An arginine on a helix of the deoxyadenosine/deoxycytidine kinase from Pectinatus marks the centre of this site, and an antibody Fv folds its long heavy-chain CDR-H3 loop around it. All structures and outcomes here are computed predictions, not experimental measurements.

Target: MIITVVGICASGKSTLVKGLRNFGYDAHNIAQEHSCVQKLWQKNQPDLLILLDAQLVSVQKRRRPSWTQERIDIQHERLLNARENCNLYIQTDTLSIDQVLTKAIDYIKNYHIIAAN

Starting Fv: VH: EVQLVESGGGLVQPGGSLRLSCVASGLDVSEGVMSWVRQAPGKGLEWVSAIKGDHGRTYYSDSVKGRFTISRDSSMNTLYLQMDSLRVEDTAVYFCARRRPPTVPNWSPNPFALAYWGQGTLVTVSS VL: QSVVTQPPSVSAAPGQKVTISCSGGSFNIGGNGVSWYQQLPGTAPKLLIYDDSKRPSGIPDRFSGSKSGTSATLDITGLQTGDEADYYCGTPLGNRFSSVFGGGTKLTVL

This is the structural model for those sequences.
């Protein structure tokens, strides 16, 4: 099972991929937010696509204190195809690193039950 | 302007087969999630099947799984529904529908509503 | 039976308000966005609301949606005779690509 993680800057992609790999998953980070190629995330033909997101306030607190909504919108434009095709969307604003990891692991482990309901 | 036009409906006997077509204009069937939704006479909407824009992964309701096959032809910009082993309870108007593409600045967590619909094609399964 | 339920009918006089409910579970309505559709007699469904409460361009603000937990509602204010239709809620299942619809609600404007 190949898992690809994409998302805007400061959404926690690298941290989630590291956590998933430590649990033995074949997880990859792809820099879709920096690419004009809408389908870059398809490069490794993932079985699951996870999209991480955050609001402007969280992005400013975490890494980009001078960003405006326009900078978020630019990255969202690059993520439009991934947004339409992701299996799991996580808004990370109020979630810890461990909570994001737990949500991802729970989804992967229980996919057949969650997916059918 | 987006337009979806279904065809291929008709009268067929139980156990028979039929292929529905949905020709799209103003959008690319290979770039987003396309769906079939049916409505039996006097009844409600029932989701039937969907196909993803990436890799073409397919999804089916339990009522049609193993009997129906969704597919697309990017060169013809056409969505298909192959219906095999038809039953009387498959009698319905079949709609082609397209998921709302996500947009900026109106980015939302869950944009996955069916925004574009065809007018439907009638399938009647009767002996 | 649908895993998502709606009342079979609702009615009110012109100018009044109606509320249509849509009840489901944690992994469908509770975990995904809810959409609402209007189906006028003899026509294809039309999207009214997506992502619980958002209106597509061209939908008047007298149509509004909301969600609490596993229950969603569509409110229609300033009822007009042209609002007489069937109304459906819909939502993805937990895989986000399979979908389910409520059984539908017939709105009668008296």

Numbering runs sequentially along each chain. The arginine is the target's Arg83, with Leu80 and Glu84 on the same helix. The light chain reaches toward Asn117, the last residue of the target sequence shown. The starting design is the first running best.

## Heavy-chain V104F and P111F

In CDR-H3, Val104 rests against the target's Asp73, His76, Glu77 and Leu80, while Pro111 grazes Arg83. Were the binder to take on V104F and P111F, the predicted result would be a loss of binding. Phe111 meets Arg83 and Glu84, but Phe104 retains only Asp73. The ring may fit the helical surface less well than valine, though the two mutations cannot be judged separately.

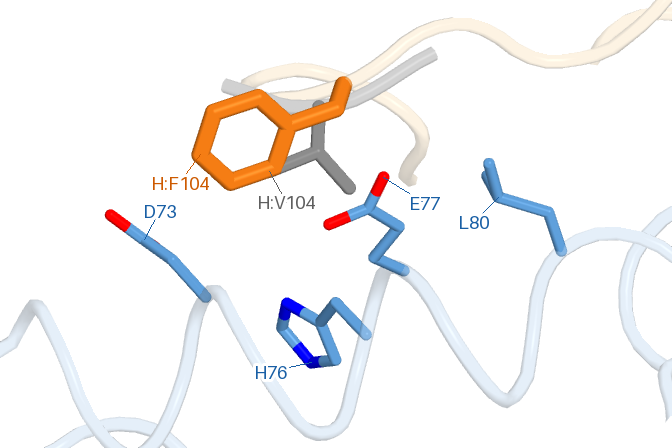
Heavy-chain V104F, with the old side chain gray, the new one orange, and target Asp73, His76, Glu77 and Leu80 blue. These views use one predicted model apiece and draw its polar contacts as dashes; a bond that most other predictions lack is treated as absent in the text.

## Light-chain N28Q

Asn28 of CDR-L1 lies against the target's Asn117 and hydrogen-bonds to its backbone through both side chain and main chain. With N28Q, predicted binding goes down. The model cannot place the variant confidently. Glutamine keeps the amide, but its extra methylene may carry that group past its partner.

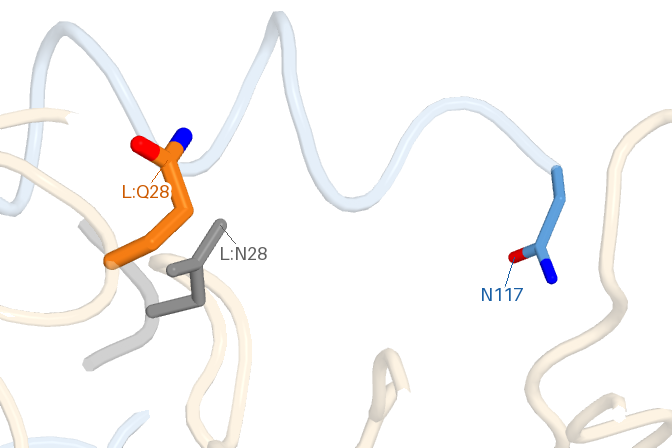
Light-chain N28Q beside target Asn117.

## Light-chain G94M

Gly94 of CDR-L3 forms a main-chain hydrogen bond with the target's Ile114. Relative to the running best, G94M is predicted to bind worse. Met94 leans on Ile114 and its backbone bonds to Tyr107, but the original bond disappears. Light-chain Phe27 and Asn28 also lose contacts with the target's tail, suggesting that a side chain here disturbs a close approach.

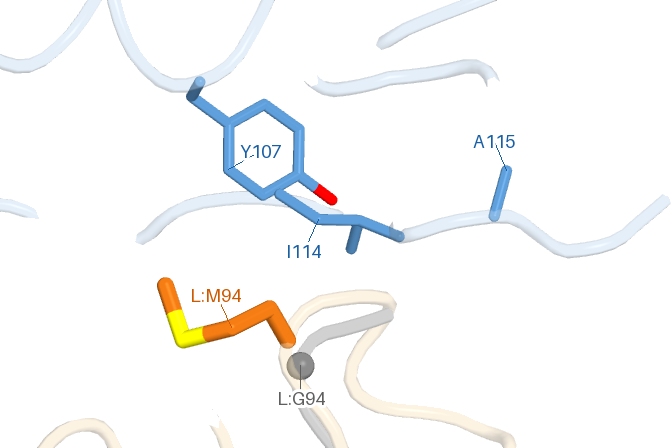
Light-chain G94M with target Tyr107, Ile114 and Ala115.

## Heavy-chain V33K

Val33 of CDR-H1 only brushes the target's Glu84. The expected effect of V33K on affinity is strongly detrimental. No reliable binding geometry emerges. Although lysine complements glutamate in charge, heavy-chain Arg98 already pairs with Glu84, and a long cation may be hard to accommodate.

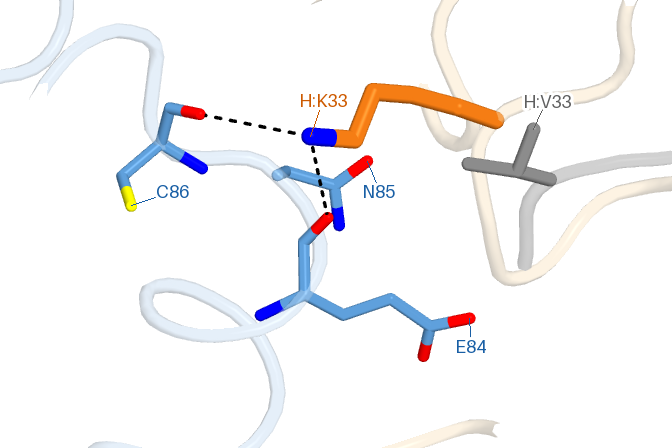
Heavy-chain V33K near target Glu84, Asn85 and Cys86.

## Light-chain G94T

G94T places a small, branched side chain on the glycine that bonds to the target's Ile114. Were the binder to adopt it, modelled binding would weaken. The arrangement of the complex is uncertain. With both methionine and threonine disfavored, the loop probably needs glycine's small size or backbone freedom.

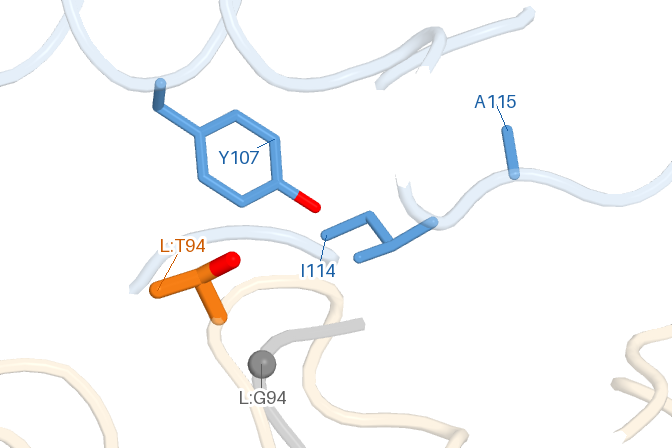
Light-chain G94T with target Tyr107, Ile114 and Ala115.

## Heavy-chain G32S and light-chain N28S

Heavy-chain Gly32 skims the target's Glu84, and light-chain Asn28 holds Asn117. With G32S and N28S together, predicted binding goes up, and this variant becomes the running best.

Ser32 still only skims Glu84, and Ser28 has no stable partner. However, heavy-chain Ser30 and Glu31 gain hydrogen bonds to Lys39 and Asn81, respectively, and Val33 settles against Glu84. Serine may steady CDR-H1 by restricting its backbone, although this pair alone cannot assign the credit.

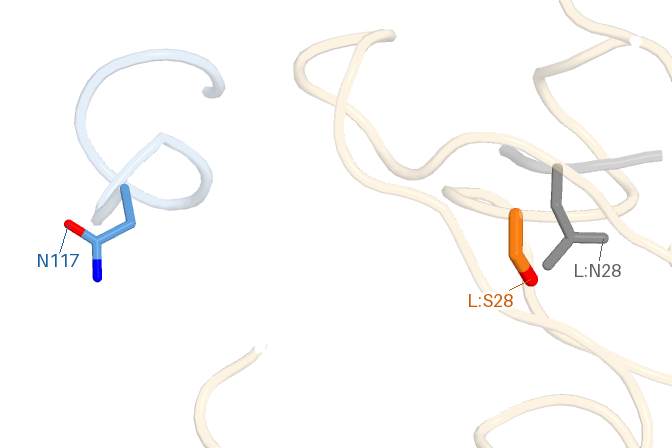
Light-chain N28S beside target Asn117.

## Heavy-chain G53A and light-chain R96N

The backbone of Gly53 in CDR-H2 hydrogen-bonds to the target's Asn81 and Asn85. Arg96 in CDR-L3 bonds to the Asn87 backbone and lies against Tyr107. Compared with the running best, G53A with R96N is predicted to bind far worse. Ala53 keeps only the Asn85 bond, Asn96 bonds to the Cys86 backbone instead, and heavy-chain Trp107 loses its bond to Arg83. Crowding by the new methyl, asparagine's shorter reach, or both could be responsible.

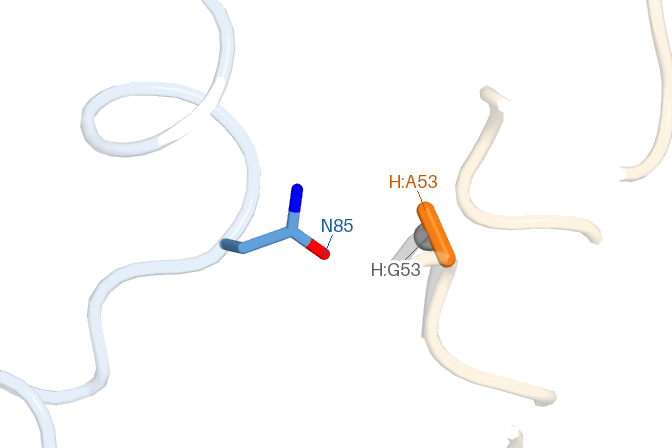
Heavy-chain G53A beside target Asn85.

## Heavy-chain P102I

Pro102 of CDR-H3 nestles against the target's Leu80, Arg83 and Glu84. The computed effect of P102I on affinity is sharply detrimental. The variant cannot be positioned with confidence. Isoleucine is also nonpolar, so what is missing is probably proline's compact ring and its constraint on the loop.

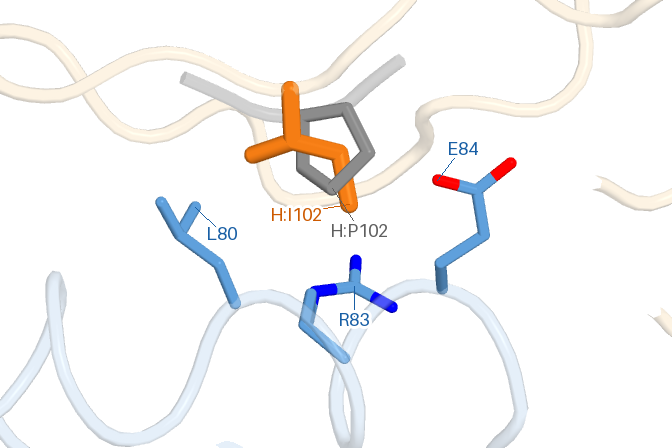
Heavy-chain P102I with target Leu80, Arg83 and Glu84.

## Heavy-chain S108G and light-chain N95K

Heavy-chain Ser108 bonds through its backbone to the target's Arg83, while light-chain Asn95 contacts Tyr111 and Ala115. Were the binder to take on S108G and N95K, a large loss of binding would be expected. The model offers no dependable structure. Glycine could loosen CDR-H3 and lysine could crowd the target's last helix, but neither effect is isolated.

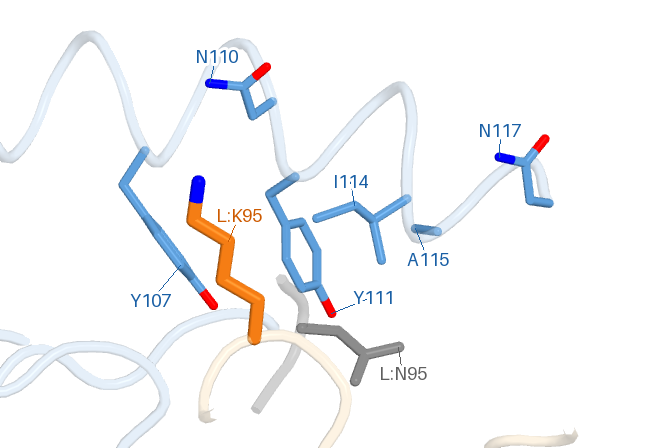
Light-chain N95K with target Tyr107, Asn110, Tyr111, Ile114, Ala115 and Asn117.

## Heavy-chain Y59S

Tyr59 of CDR-H2 touches the target's Asn117. With Y59S, predicted binding falls steeply. The binder's placement becomes uncertain. That contact hardly explains so large a change, and the ring may also support neighboring binder loops.

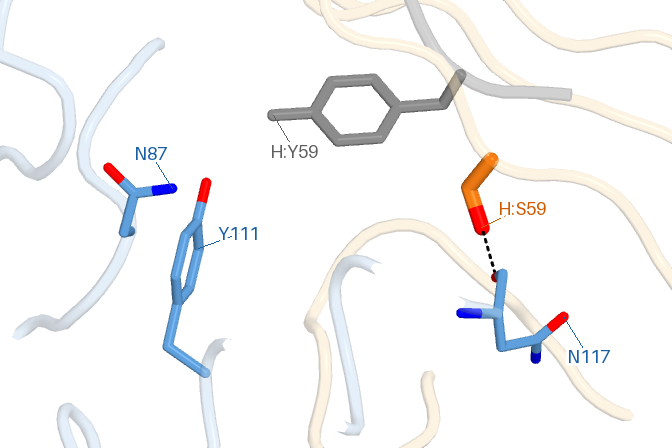
Heavy-chain Y59S with target Asn87, Tyr111 and Asn117.

## Heavy-chain W107F

Trp107 of CDR-H3 occupies a pocket lined by the target's Leu51, His76, Leu79, Leu80 and Arg83. It hydrogen-bonds to Asp53 and Tyr89 and, through its backbone, to Arg83. Relative to the running best, W107F is predicted to bind better, and it is carried forward.

Phe107 gives up the side-chain hydrogen bonds but still touches all these residues and keeps the backbone bond. Heavy-chain Ser108 gains contact with Tyr89. The smaller ring apparently suits this leucine-rich pocket well enough to outweigh the lost polar bonds.

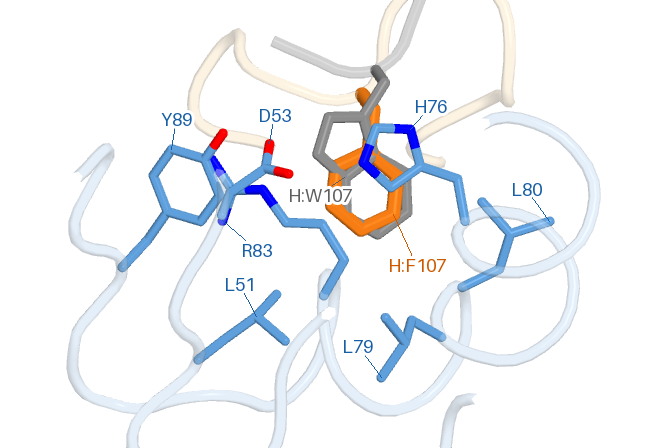
Heavy-chain W107F among target Leu51, Asp53, His76, Leu79, Leu80, Arg83 and Tyr89.

## Heavy-chain V33P and light-chain R96D

Heavy-chain Val33 now rests on the target's Glu84 and bonds to it through its backbone. Light-chain Arg96 contacts Asn87 and Tyr107. The predicted effect of V33P with R96D on affinity is strongly detrimental. Pro33 still touches Glu84 but, lacking an amide hydrogen, makes no bond, and Asp96 only grazes Asn87 and Leu88. Heavy-chain bonds to Lys39 and Asn81 also vanish. Either mutation could account for the decline.

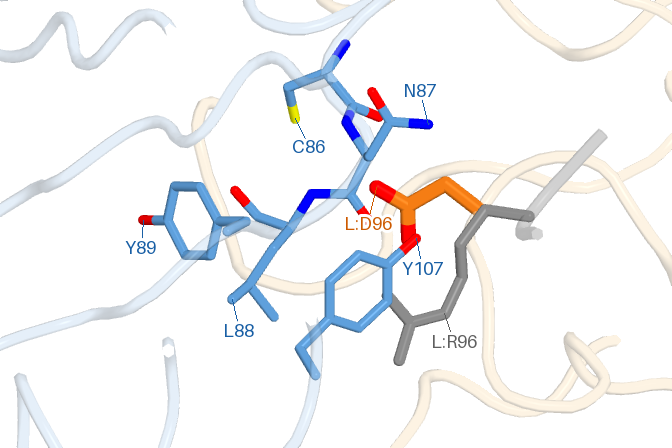
Light-chain R96D with target Cys86, Asn87, Leu88, Tyr89 and Tyr107.

## Light-chain R96D

Here R96D alone replaces the arginine that spans the target's Asn87 and Tyr107. Were the binder to adopt it, predicted binding would drop sharply. Asp96 keeps the Asn87 contacts but misses Tyr107, and heavy-chain Ser30, Val33 and Gly53 lose contacts too. This mutation thus suffices for a large loss without V33P. Arginine's length or charge may help orient the whole Fv.

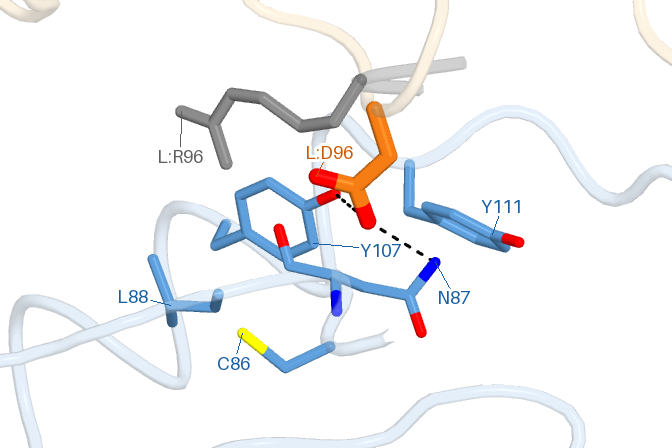
Light-chain R96D with target Cys86, Asn87, Leu88, Tyr107 and Tyr111.

## Heavy-chain R99G and S108T

In CDR-H3, Arg99 lightly touches the target's Glu84, while Ser108 bonds to Arg83 and contacts Tyr89. With R99G and S108T, modelled binding goes down markedly. Gly99 has no lasting contact, and Thr108 keeps Arg83 but loses Tyr89. Heavy-chain bonds to Lys39 and Asn81 disappear as well. A change in loop shape is plausible, but it cannot be attributed to either mutation alone.

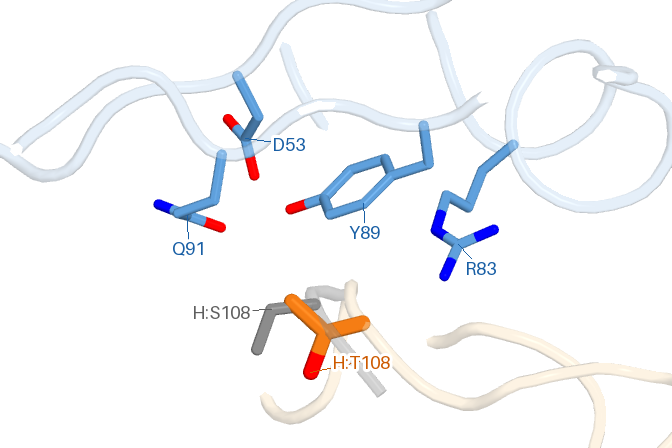
Heavy-chain S108T with target Asp53, Arg83, Tyr89 and Gln91.

## Light-chain S28N

Ser28 has no consistent contact with the target, and S28N restores the starting residue. The variant is predicted to bind better than the running best and takes its place. Asn28 recovers its hydrogen bonds to Asn117, light-chain Phe27 and Leu93 return to that residue, and Gly94 bonds to Ile114. Asparagine appears to secure the target's tail, which suggests that the earlier paired gain came from heavy-chain G32S.

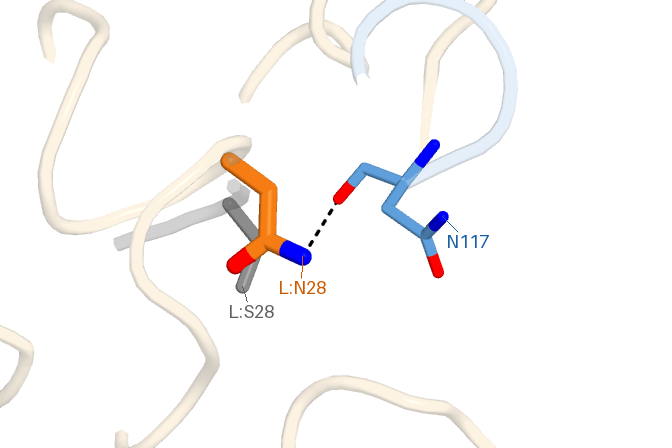
Light-chain S28N beside target Asn117.

## Light-chain N28Q in the new background

N28Q again lengthens the side chain that bonds to the target's Asn117, now with heavy-chain Ser32 and Phe107 present. Its expected effect on affinity is detrimental. Gln28 finds no steady partner, and light-chain Phe27 and Leu93 lose contacts with the tail. Since serine also fails to engage Asn117, the position seems to need an amide at asparagine's reach.

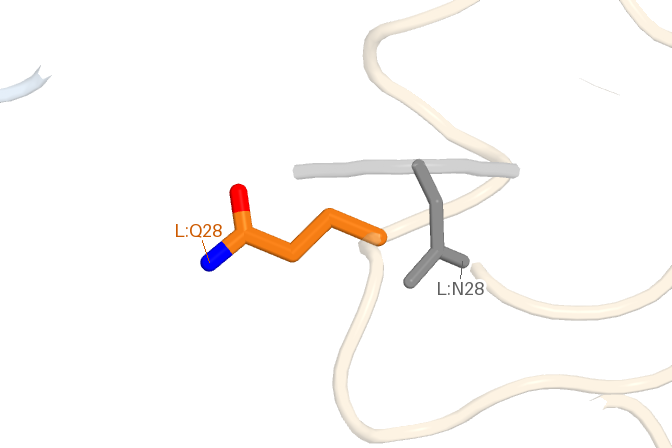
Light-chain N28Q, with the old binder laid onto the new pose and no target residue close enough to be drawn.

## What the target asks of a binder

The best design differs from the start by heavy-chain G32S and W107F. It is predicted to bind far better, with a confidently modelled interface.

Final Fv: VH: EVQLVESGGGLVQPGGSLRLSCVASGLDVSESVMSWVRQAPGKGLEWVSAIKGDHGRTYYSDSVKGRFTISRDSSMNTLYLQMDSLRVEDTAVYFCARRRPPTVPNFSPNPFALAYWGQGTLVTVSS VL: QSVVTQPPSVSAAPGQKVTISCSGGSFNIGGNGVSWYQQLPGTAPKLLIYDDSKRPSGIPDRFSGSKSGTSATLDITGLQTGDEADYYCGTPLGNRFSSVFGGGTKLTVL

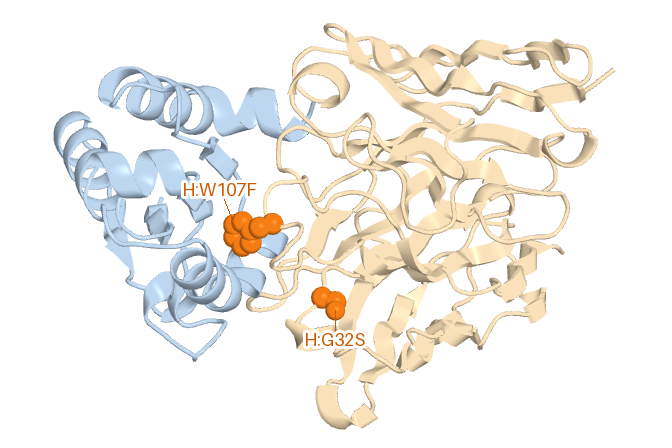
The whole final complex, with the target pale blue, the binder pale orange, and side chains that differ from the start as orange spheres.

The predictions favor a CDR-H3 that surrounds the target's Arg83 with hydrogen bonds, largely from its backbone, and seats phenylalanine at heavy-chain position 107 in the leucine-lined pocket. Compact Pro102 and Val104 cover the adjoining helix. Elsewhere in the heavy chain, the favored design has serine at 32, valine at 33, glycine at 53 and an aromatic Tyr59, with Glu31 and Arg98 forming salt bridges to the target's Lys39 and Glu84.

In the light chain, the predictions favor asparagine at 28 for the target's Asn117, glycine at 94 beside Ile114, and arginine at 96 against Asn87. They disfavor a longer or shorter residue at 28, added bulk at 94 and an acid at 96, as well as lysine at heavy-chain 33, isoleucine at 102 and serine at 59. Evidence for keeping heavy-chain Gly53, Arg99, Val104, Ser108 and Pro111, and light-chain Asn95, is weaker, because each was changed only alongside another residue.